Mutating a minibinder against a bacterial DUF2185 protein

The target is a bacterial DUF2185 domain-containing protein.

Target sequence: MKIQVGYIIASHDVIKSGKSIGYLYREEPDSKEDSGWRVFSGLENKEYVENANNFSMYNASTIVEIDPLIATVLETPYPASFERDEESGCFVRIKE

Starting binder sequence: NNNYSSREALLLRTLGRSRERRPAHIEQYILYRALKKFYRKNGYSRSAVLALREMDLEELRREMREIYREEVGGSEMSIEDYIEQILEEQ

Here is the predicted structure of the unmutated complex.
């Protein structure tokens, strides 16, 4: 299945440090090429997230390869927020 | 497509705009995580823990401030330090 949502901003805690994705939200995209998705391990503190050097843009397919369950939520319109449910391992909606 | 490349100007603009809104989202999630852990440690019902998923940032702030007031009283550590303590506890 092709994922046609645009690029995803993800923390290096997920991509480089290999931590599981635990939290993501979708905000208004910056451009047509931006999906609006911002993806985190969920363990990042405020100081970490304020540093742009801790984040990069990735193809959505790259993120889906890391965690296929994220595909179940990628078409959700903004605004949206999800956390990984510990019991099921699936992403569940939480309040924006 | 060049829109997904390492083009510095596009990346910086997108990350810069996202940066303005990211701290509030992370504060909300940090508060949510801290409250979930506090509720579980202190014997709150499963339904109470699950209800935290329906709270917005201001509701989460209010709940955490109430817990902080009751548990610490404000003189020994900041609320930020208390939140970190909750998240680090086993």
């Amino acid at each position: 299945m092709k994922i046609q949502v645009g690029y995803i901003i993800a923390s290096h805690d997920v991509i480089k440090s290999g931590k599981s994705i635990g939290y993501l939200y979708r905000e208004e995209p910056d451009s047509k090429e931006d999906s609006g998705w911002r993806v985190f391990s969920g363990l990042e503190n405020k100081e970490y997230v304020e540093n742009a050097n801790n984040f990069s843009m990735y193809n959505a397919s790259t993120i889906v390869e890391i965690d296929p369950l994220i595909a179940t939520v990628l078409e959700t319109p903004y605004p949206a927020s999800f956390e990984r449910d510990e019991e099921s391992g699936c992403f569940v909606r939480i309040k924006e | 497509n060049n829109n997904y490349s390492s083009r510095e100007a596009l990346l910086l603009r997108t990350l810069g705009r996202s940066r303005e809104r990211r701290p509030a989202h992370i504060e909300q999630y940090i508060l949510y995580r801290a409250l979930k852990k506090f509720y579980r440690k202190n014997g709150y019902s499963r339904s109470a823990v699950l209800a935290l998923r329906e709270m917005d940032l201001e509701e989460l702030r209010r709940e955490m401030r109430e817990i902080y007031r009751e548990e610490v009283g404000g003189s020994e550590m900041s609320i930020e330090d208390y939140i970190e303590q909750i998240l680090e506890e086993q």

Nothing here has been tested at the bench: the structures and the effects on binding are all computed predictions.

Step 1. We begin with Arg13Ala, in the binder's first helix, where the arginine forms a salt bridge with the target's Asp30. The variant is predicted to bind about as well as the starting design, which remains the running best. Alanine only grazes Asp30, so this bridge appears dispensable.

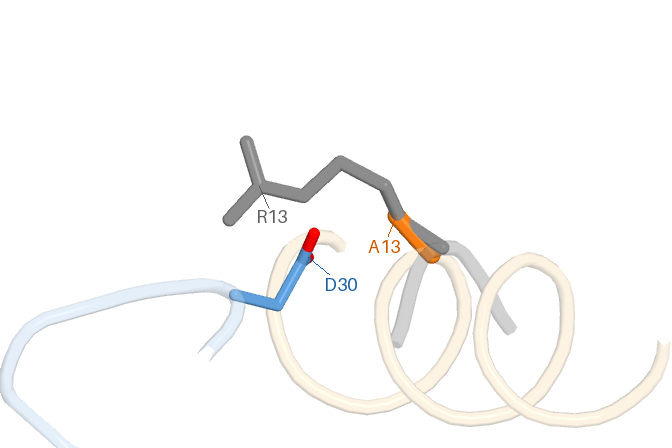
Arg13Ala beside the target's Asp30, with the old side chain gray, the new one orange and target residues blue. Throughout, dashed lines are the polar contacts of just the one model drawn; a bond that most other predictions lack is treated as absent in the text.

Step 2. Arg13Thr replaces the same bridging arginine with a small polar residue. We'd expect binding on par with the running best's, and we keep arginine. Threonine also makes little contact with the target's Asp30, perhaps tolerably because the binder's Thr14 and Arg17 already engage it.

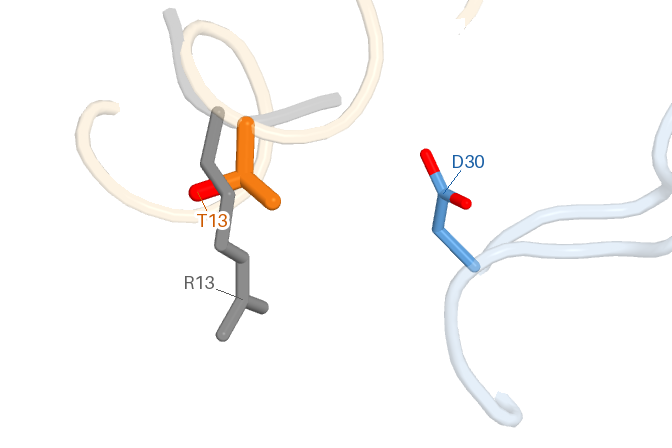
Arg13Thr and the target's Asp30.

Step 3. Next is Arg53Asp, in the second helix. This arginine bridges to the target's Glu83 and Asp85, lies against Val92 and Ile94, and shares a backbone hydrogen bond with Lys95. Set against the running best, the variant is predicted to be a far weaker binder. No reliable binding arrangement emerges, plausibly because a short acid can replace neither the charge pairing nor the packing.

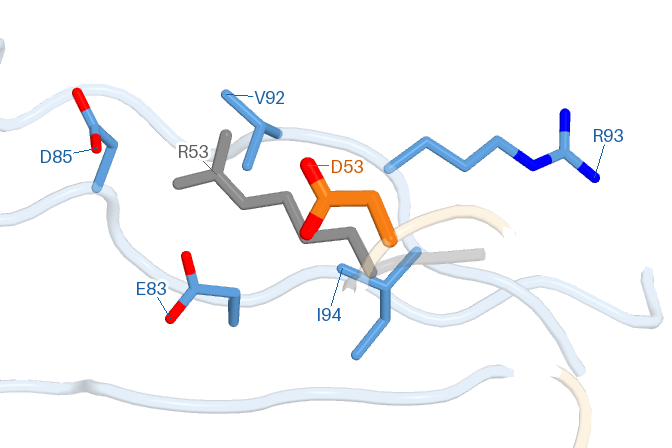
Arg53Asp with the target's Glu83, Asp85, Val92 and Ile94.

Step 4. Tyr32Glu changes a first-helix tyrosine that rests against the target's Glu83 and hydrogen-bonds to it. Its predicted binding falls far short of the running best's. The new glutamate sits close to Glu83, likely trading a favorable contact for repulsion, and the binder's Tyr29 loses touch with the target's Ile94.

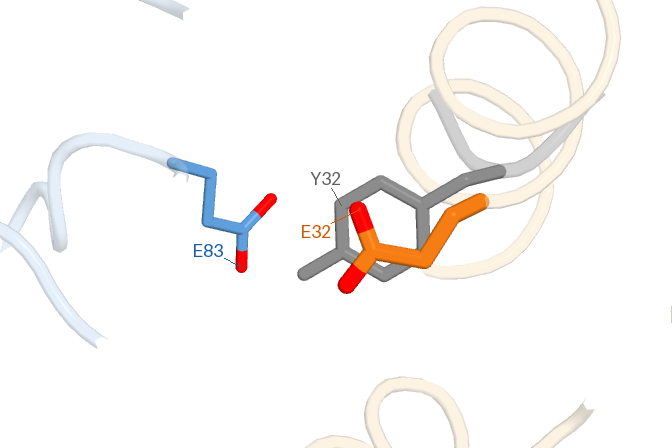
Tyr32Glu and the target's Glu83.

Step 5. Asn3Tyr/Arg33Phe changes a loop residue with no steady target contact, along with a first-helix arginine that hydrogen-bonds to the backbone of the target's Gly42. This variant is expected to bind much worse. Tyr3 finds no lasting partner, while Phe33 meets the target's Tyr23 and Gly42. The binder shifts, and its Arg21 loses a salt bridge to the target's Glu27. The missing Gly42 hydrogen bond may matter, but we can't separate the two mutations.

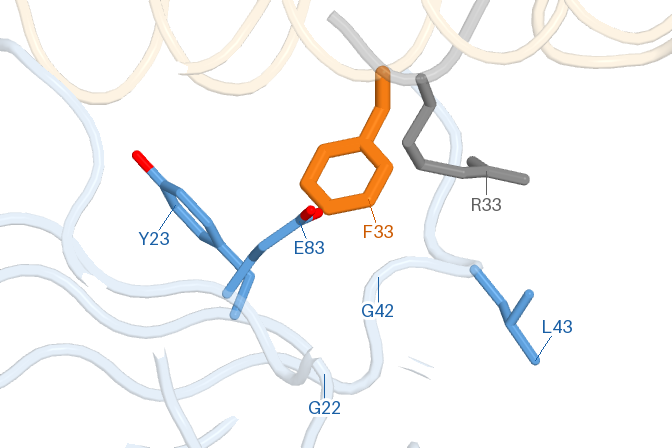
Arg33Phe among the target's Tyr23, Gly42 and Glu83.

Step 6. Met55Asn alters a binder loop residue that just brushes the target's Lys95. We'd expect binding to be much weaker than the running best's. The complex can no longer be placed with confidence, which so slight a contact doesn't explain. Perhaps methionine supports the binder's own fold.

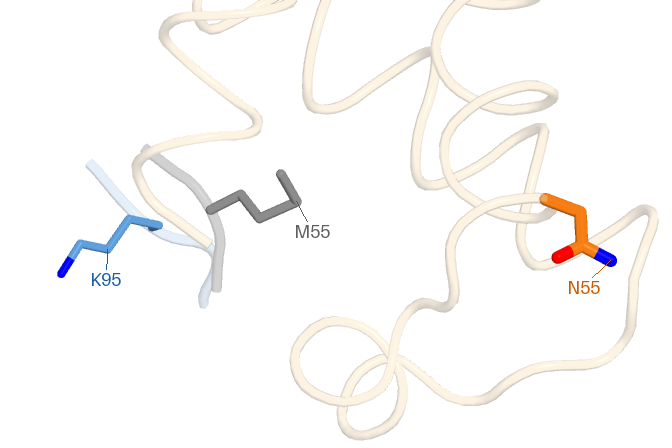
Met55Asn, overlaid on the earlier design's pose, near the target's Lys95.

Step 7. With Tyr32His, we return to the tyrosine that packs and hydrogen-bonds with the target's Glu83. Compared with the running best, this is a weaker binder in the prediction, though the drop is smaller than with glutamate. Histidine leans on the target's Ile94 instead, and the binder shifts. Both substitutions suggest that tyrosine's reach and hydroxyl suit Glu83.

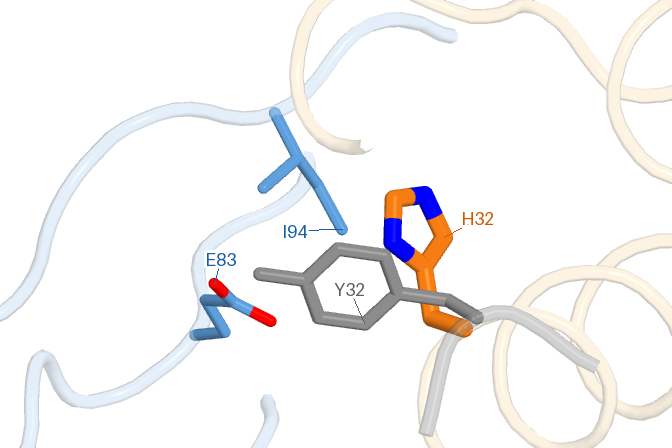
Tyr32His with the target's Glu83 and Ile94.

Step 8. Arg53Trp puts a large aromatic in place of the arginine that pairs with the target's Glu83 and Asp85. Its computed binding badly underperforms the running best. As with aspartate, no dependable arrangement is found. Removing the positive charge may be enough to do this, even without introducing an acid.

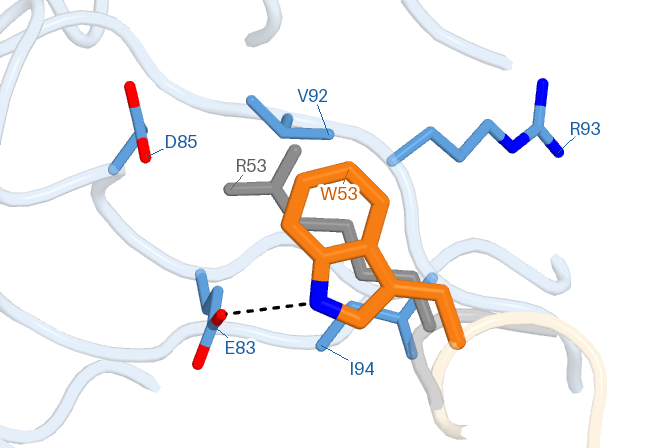
Arg53Trp with the target's Glu83, Asp85, Val92 and Ile94.

Step 9. Arg22Ser/His25Arg changes two first-helix residues. Arg22 lies against the target's Phe40, Val49 and Phe55 and hydrogen-bonds to Val49's backbone; His25 touches the target's Tyr25 and makes a backbone hydrogen bond with Tyr23. The variant is predicted to bind worse. Ser22 now hydrogen-bonds to the target's Tyr25, while Arg25 packs against that ring and bonds to the target's Ser81. These additions may not repay the lost hydrophobic packing, though either mutation could be responsible.

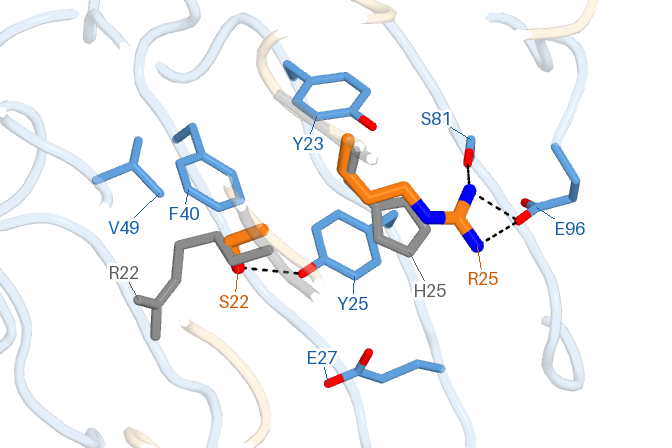
Arg22Ser/His25Arg with the target's Tyr23, Tyr25, Phe40, Val49 and Ser81.

Step 10. Tyr29Glu/Tyr32Ala replaces two tyrosines a helical turn apart. Both touch the target's Glu83, and Tyr29 also contacts its Tyr23, Gly42 and Ile94. We'd expect far weaker binding than the running best's. The binder has no convincing placement, likely reflecting some combination of two lost rings and a new acid near Glu83.

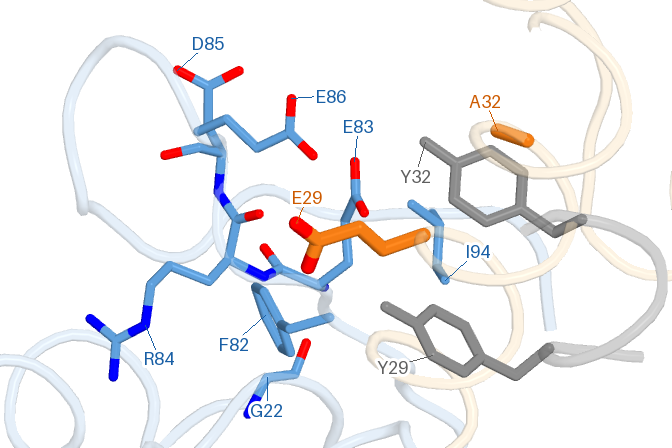
Tyr29Glu/Tyr32Ala, overlaid on the earlier design's pose, near the target's Gly22, Glu83 and Ile94.

Step 11. Arg33Glu reverses the charge of the residue that hydrogen-bonds to the target's Gly42 backbone. Beside the running best, it is predicted to be a much weaker binder. Glutamate cannot donate that bond, and it lands near the target's Glu83, where repulsion probably adds to the cost.

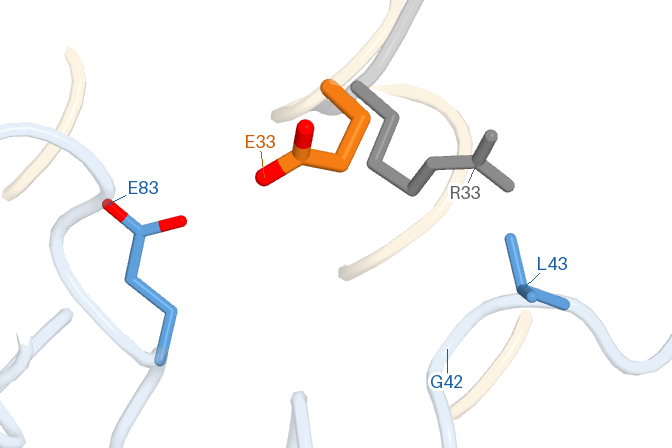
Arg33Glu with the target's Gly42, Leu43 and Glu83.

Step 12. Now take Gln28Tyr/Glu71Val. Gln28, in the first helix, hydrogen-bonds to the backbone of the target's Lys95; Glu71, in the third, has no steady target contact. The variant's predicted binding outperforms the running best, and we carry both mutations forward. Tyr28 packs against the target's Ile94 and Glu96 and bonds to Glu96's backbone, while the binder's His25 also picks up Glu96. Val71 makes no lasting contact, so a better grip on the target's C-terminus is a plausible explanation, although neither mutation is tried alone.

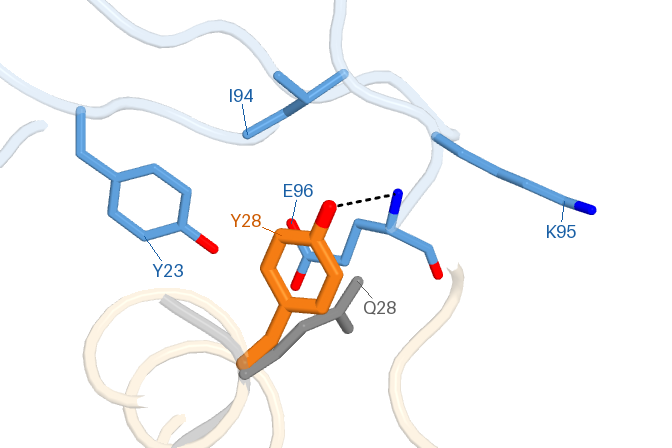
Gln28Tyr with the target's Ile94, Lys95 and Glu96.

Step 13. Tyr28Asn shortens the residue now lying against the target's Ile94 and Glu96. This variant is predicted to bind far worse. Asparagine scarcely reaches the target's Lys95 and Glu96, and the binder's His25 loses its hydrogen bond to Glu96. The position seems to need a larger side chain.

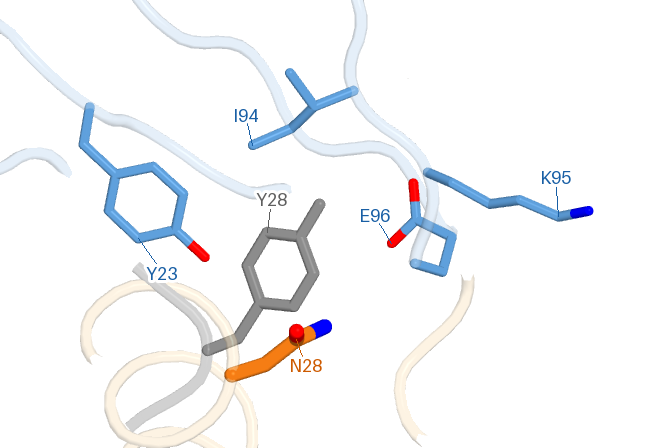
Tyr28Asn with the target's Ile94, Lys95 and Glu96.

Step 14. Lys36Pro/Glu54Gln changes a first-helix lysine paired with the target's Glu83 and a second-helix glutamate that grazes the target's Lys95. We'd expect binding to be far weaker than the running best's. No trustworthy complex emerges. Proline cannot make the salt bridge and tends to break helices, making it the likelier cause, but Gln54 may contribute.

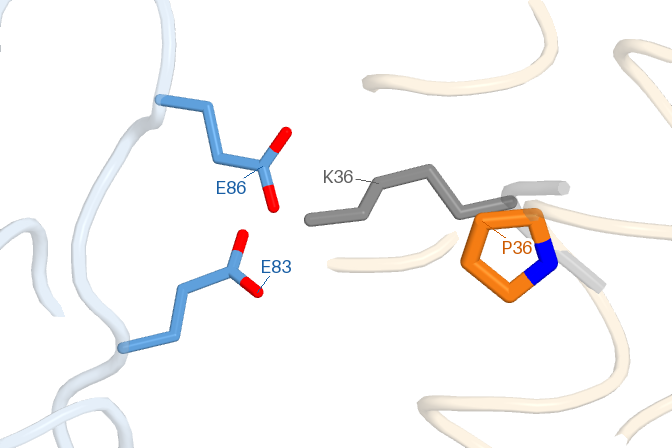
Lys36Pro with the target's Glu83 and Glu86.

Step 15. Tyr28Leu puts an aliphatic side chain where tyrosine packs on the target's Ile94 and Glu96 and bonds to Glu96's backbone. Set against the running best, it is a weaker predicted binder, though less so than the asparagine variant. Leucine keeps only the Glu96 packing. Bulk apparently helps, with tyrosine's ring and hydroxyl offering more.

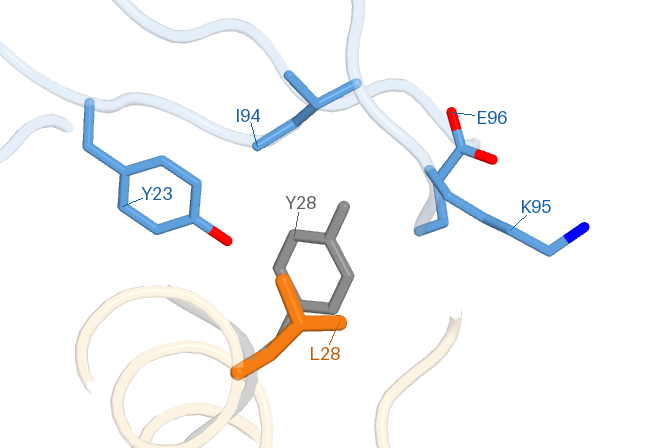
Tyr28Leu with the target's Ile94, Lys95 and Glu96.

Step 16. Arg33Glu comes up again, now alongside Tyr28 and Val71, with the arginine still bonded to the target's Gly42 backbone. Its modelled binding greatly underperforms the running best. Glutamate lies near both Glu83 and Glu86 of the target, so the likely repulsion persists in this background.

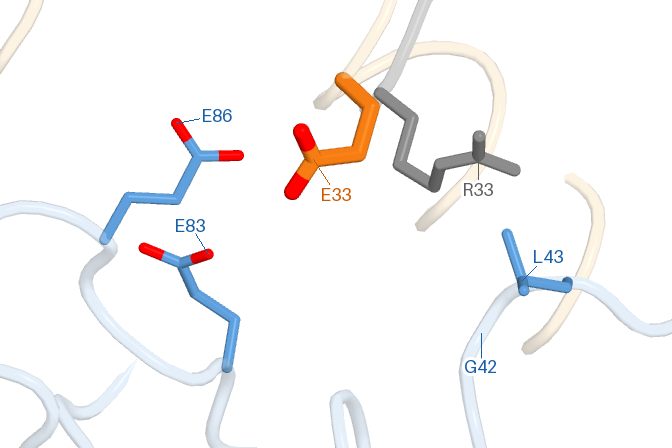
Arg33Glu with the target's Gly42, Glu83 and Glu86.

Step 17. His25Phe/Tyr28Arg changes two binder residues that pack and hydrogen-bond with the target's Glu96. His25 also contacts the target's Tyr23 and Tyr25, and Tyr28 its Ile94. The variant is expected to bind much worse. Phe25 keeps the Tyr25 and Glu96 packing, while Arg28 touches Lys95 and Glu96 and bonds to Lys95's backbone. Both hydrogen bonds to Glu96 disappear, as does the salt bridge from the binder's Arg21 to the target's Glu27. Those losses may explain the drop, but we can't divide it between the mutations.

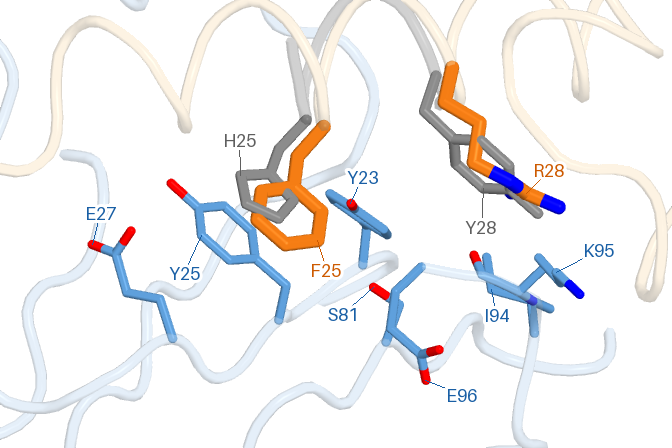
His25Phe/Tyr28Arg with the target's Tyr23, Tyr25, Ile94, Lys95 and Glu96.

Step 18. Arg40Lys swaps one positive residue for another in the first helix, where arginine bridges to the target's Glu86. We'd expect stronger binding than the running best's, so Lys40 is carried forward. Lysine makes the same salt bridge, and the contacts leave the gain unexplained.

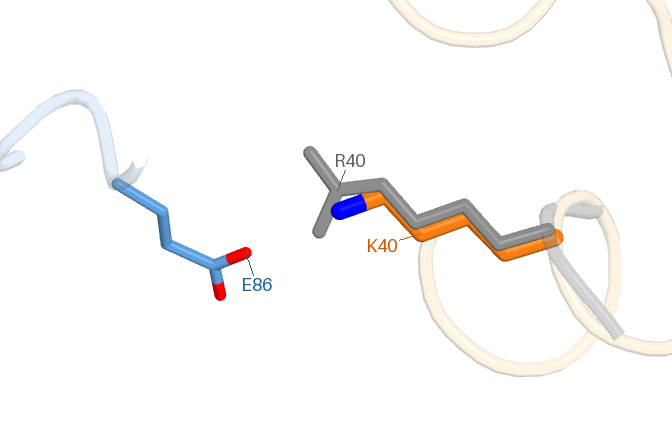
Arg40Lys and the target's Glu86.

Step 19. Pro23Leu replaces a first-helix proline that hardly touches the target's Glu50. Against the running best, this is predicted to be a stronger binder, and we keep it. Leucine packs against the target's Lys46 and Glu50. Farther along the helix, the binder's Arg7 and Leu10 gain contacts while its Leu11 and Thr14 lose some. Added packing and a more regular helix could both contribute.

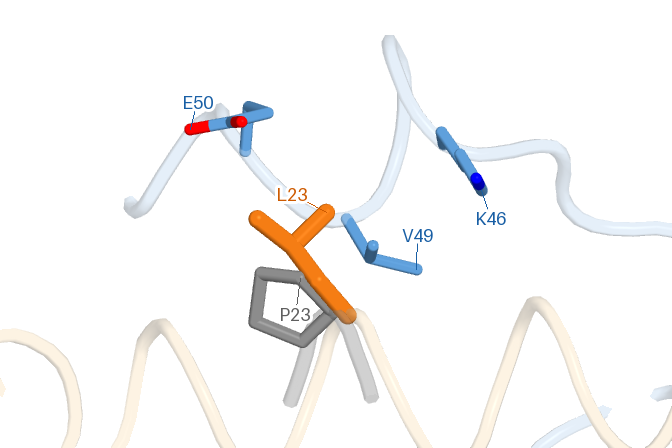
Pro23Leu with the target's Lys46, Val49 and Glu50.

The best design overall is Pro23Leu/Gln28Tyr/Arg40Lys/Glu71Val, and it is predicted to bind far better than the starting design, with a confidently modelled interface.

Final binder sequence: NNNYSSREALLLRTLGRSRERRLAHIEYYILYRALKKFYKKNGYSRSAVLALREMDLEELRREMREIYREVVGGSEMSIEDYIEQILEEQ

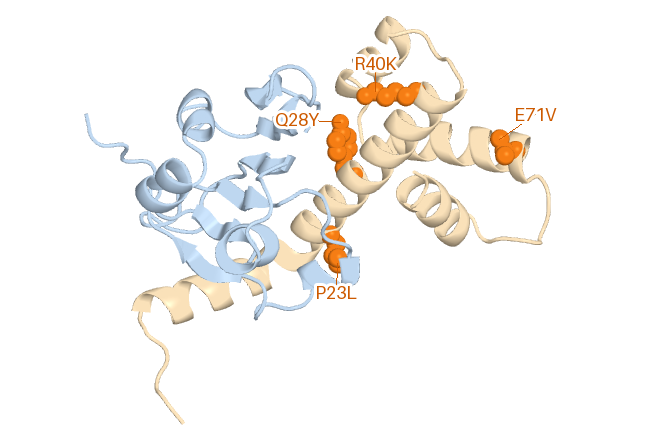
The final complex, with the target pale blue, the binder pale orange and side chains that differ from the start as orange spheres.

So what does this target want? The predictions favor a long helix, backed by Arg53 from the second helix, that meets the target's acidic patch at Glu83, Asp85 and Glu86 with positive charges and tyrosines. On the binder, that means Arg53 for salt bridges and packing, Tyr32 against the target's Glu83, Arg33 bonding to the target's Gly42 backbone, and lysine at 40. Tyr29 and Lys36 look worth keeping too, as do Arg22 and His25, though these are only changed in pairs.

Binder position 28 favors tyrosine against the target's C-terminus, where its partner in the final model is Lys95. Position 23 favors leucine over proline. The binder's Leu11, Leu15 and Ile26 cover hydrophobic target residues, including Ile9, Phe40 and Phe55, but their importance is untested. Position 13 tolerates small side chains.

The predictions argue against acids at binder positions 32, 33 and 53, tryptophan at 53, a smaller residue at 28 and, less certainly, proline at 36. They also favor leaving Met55 alone, however little of the target it touches.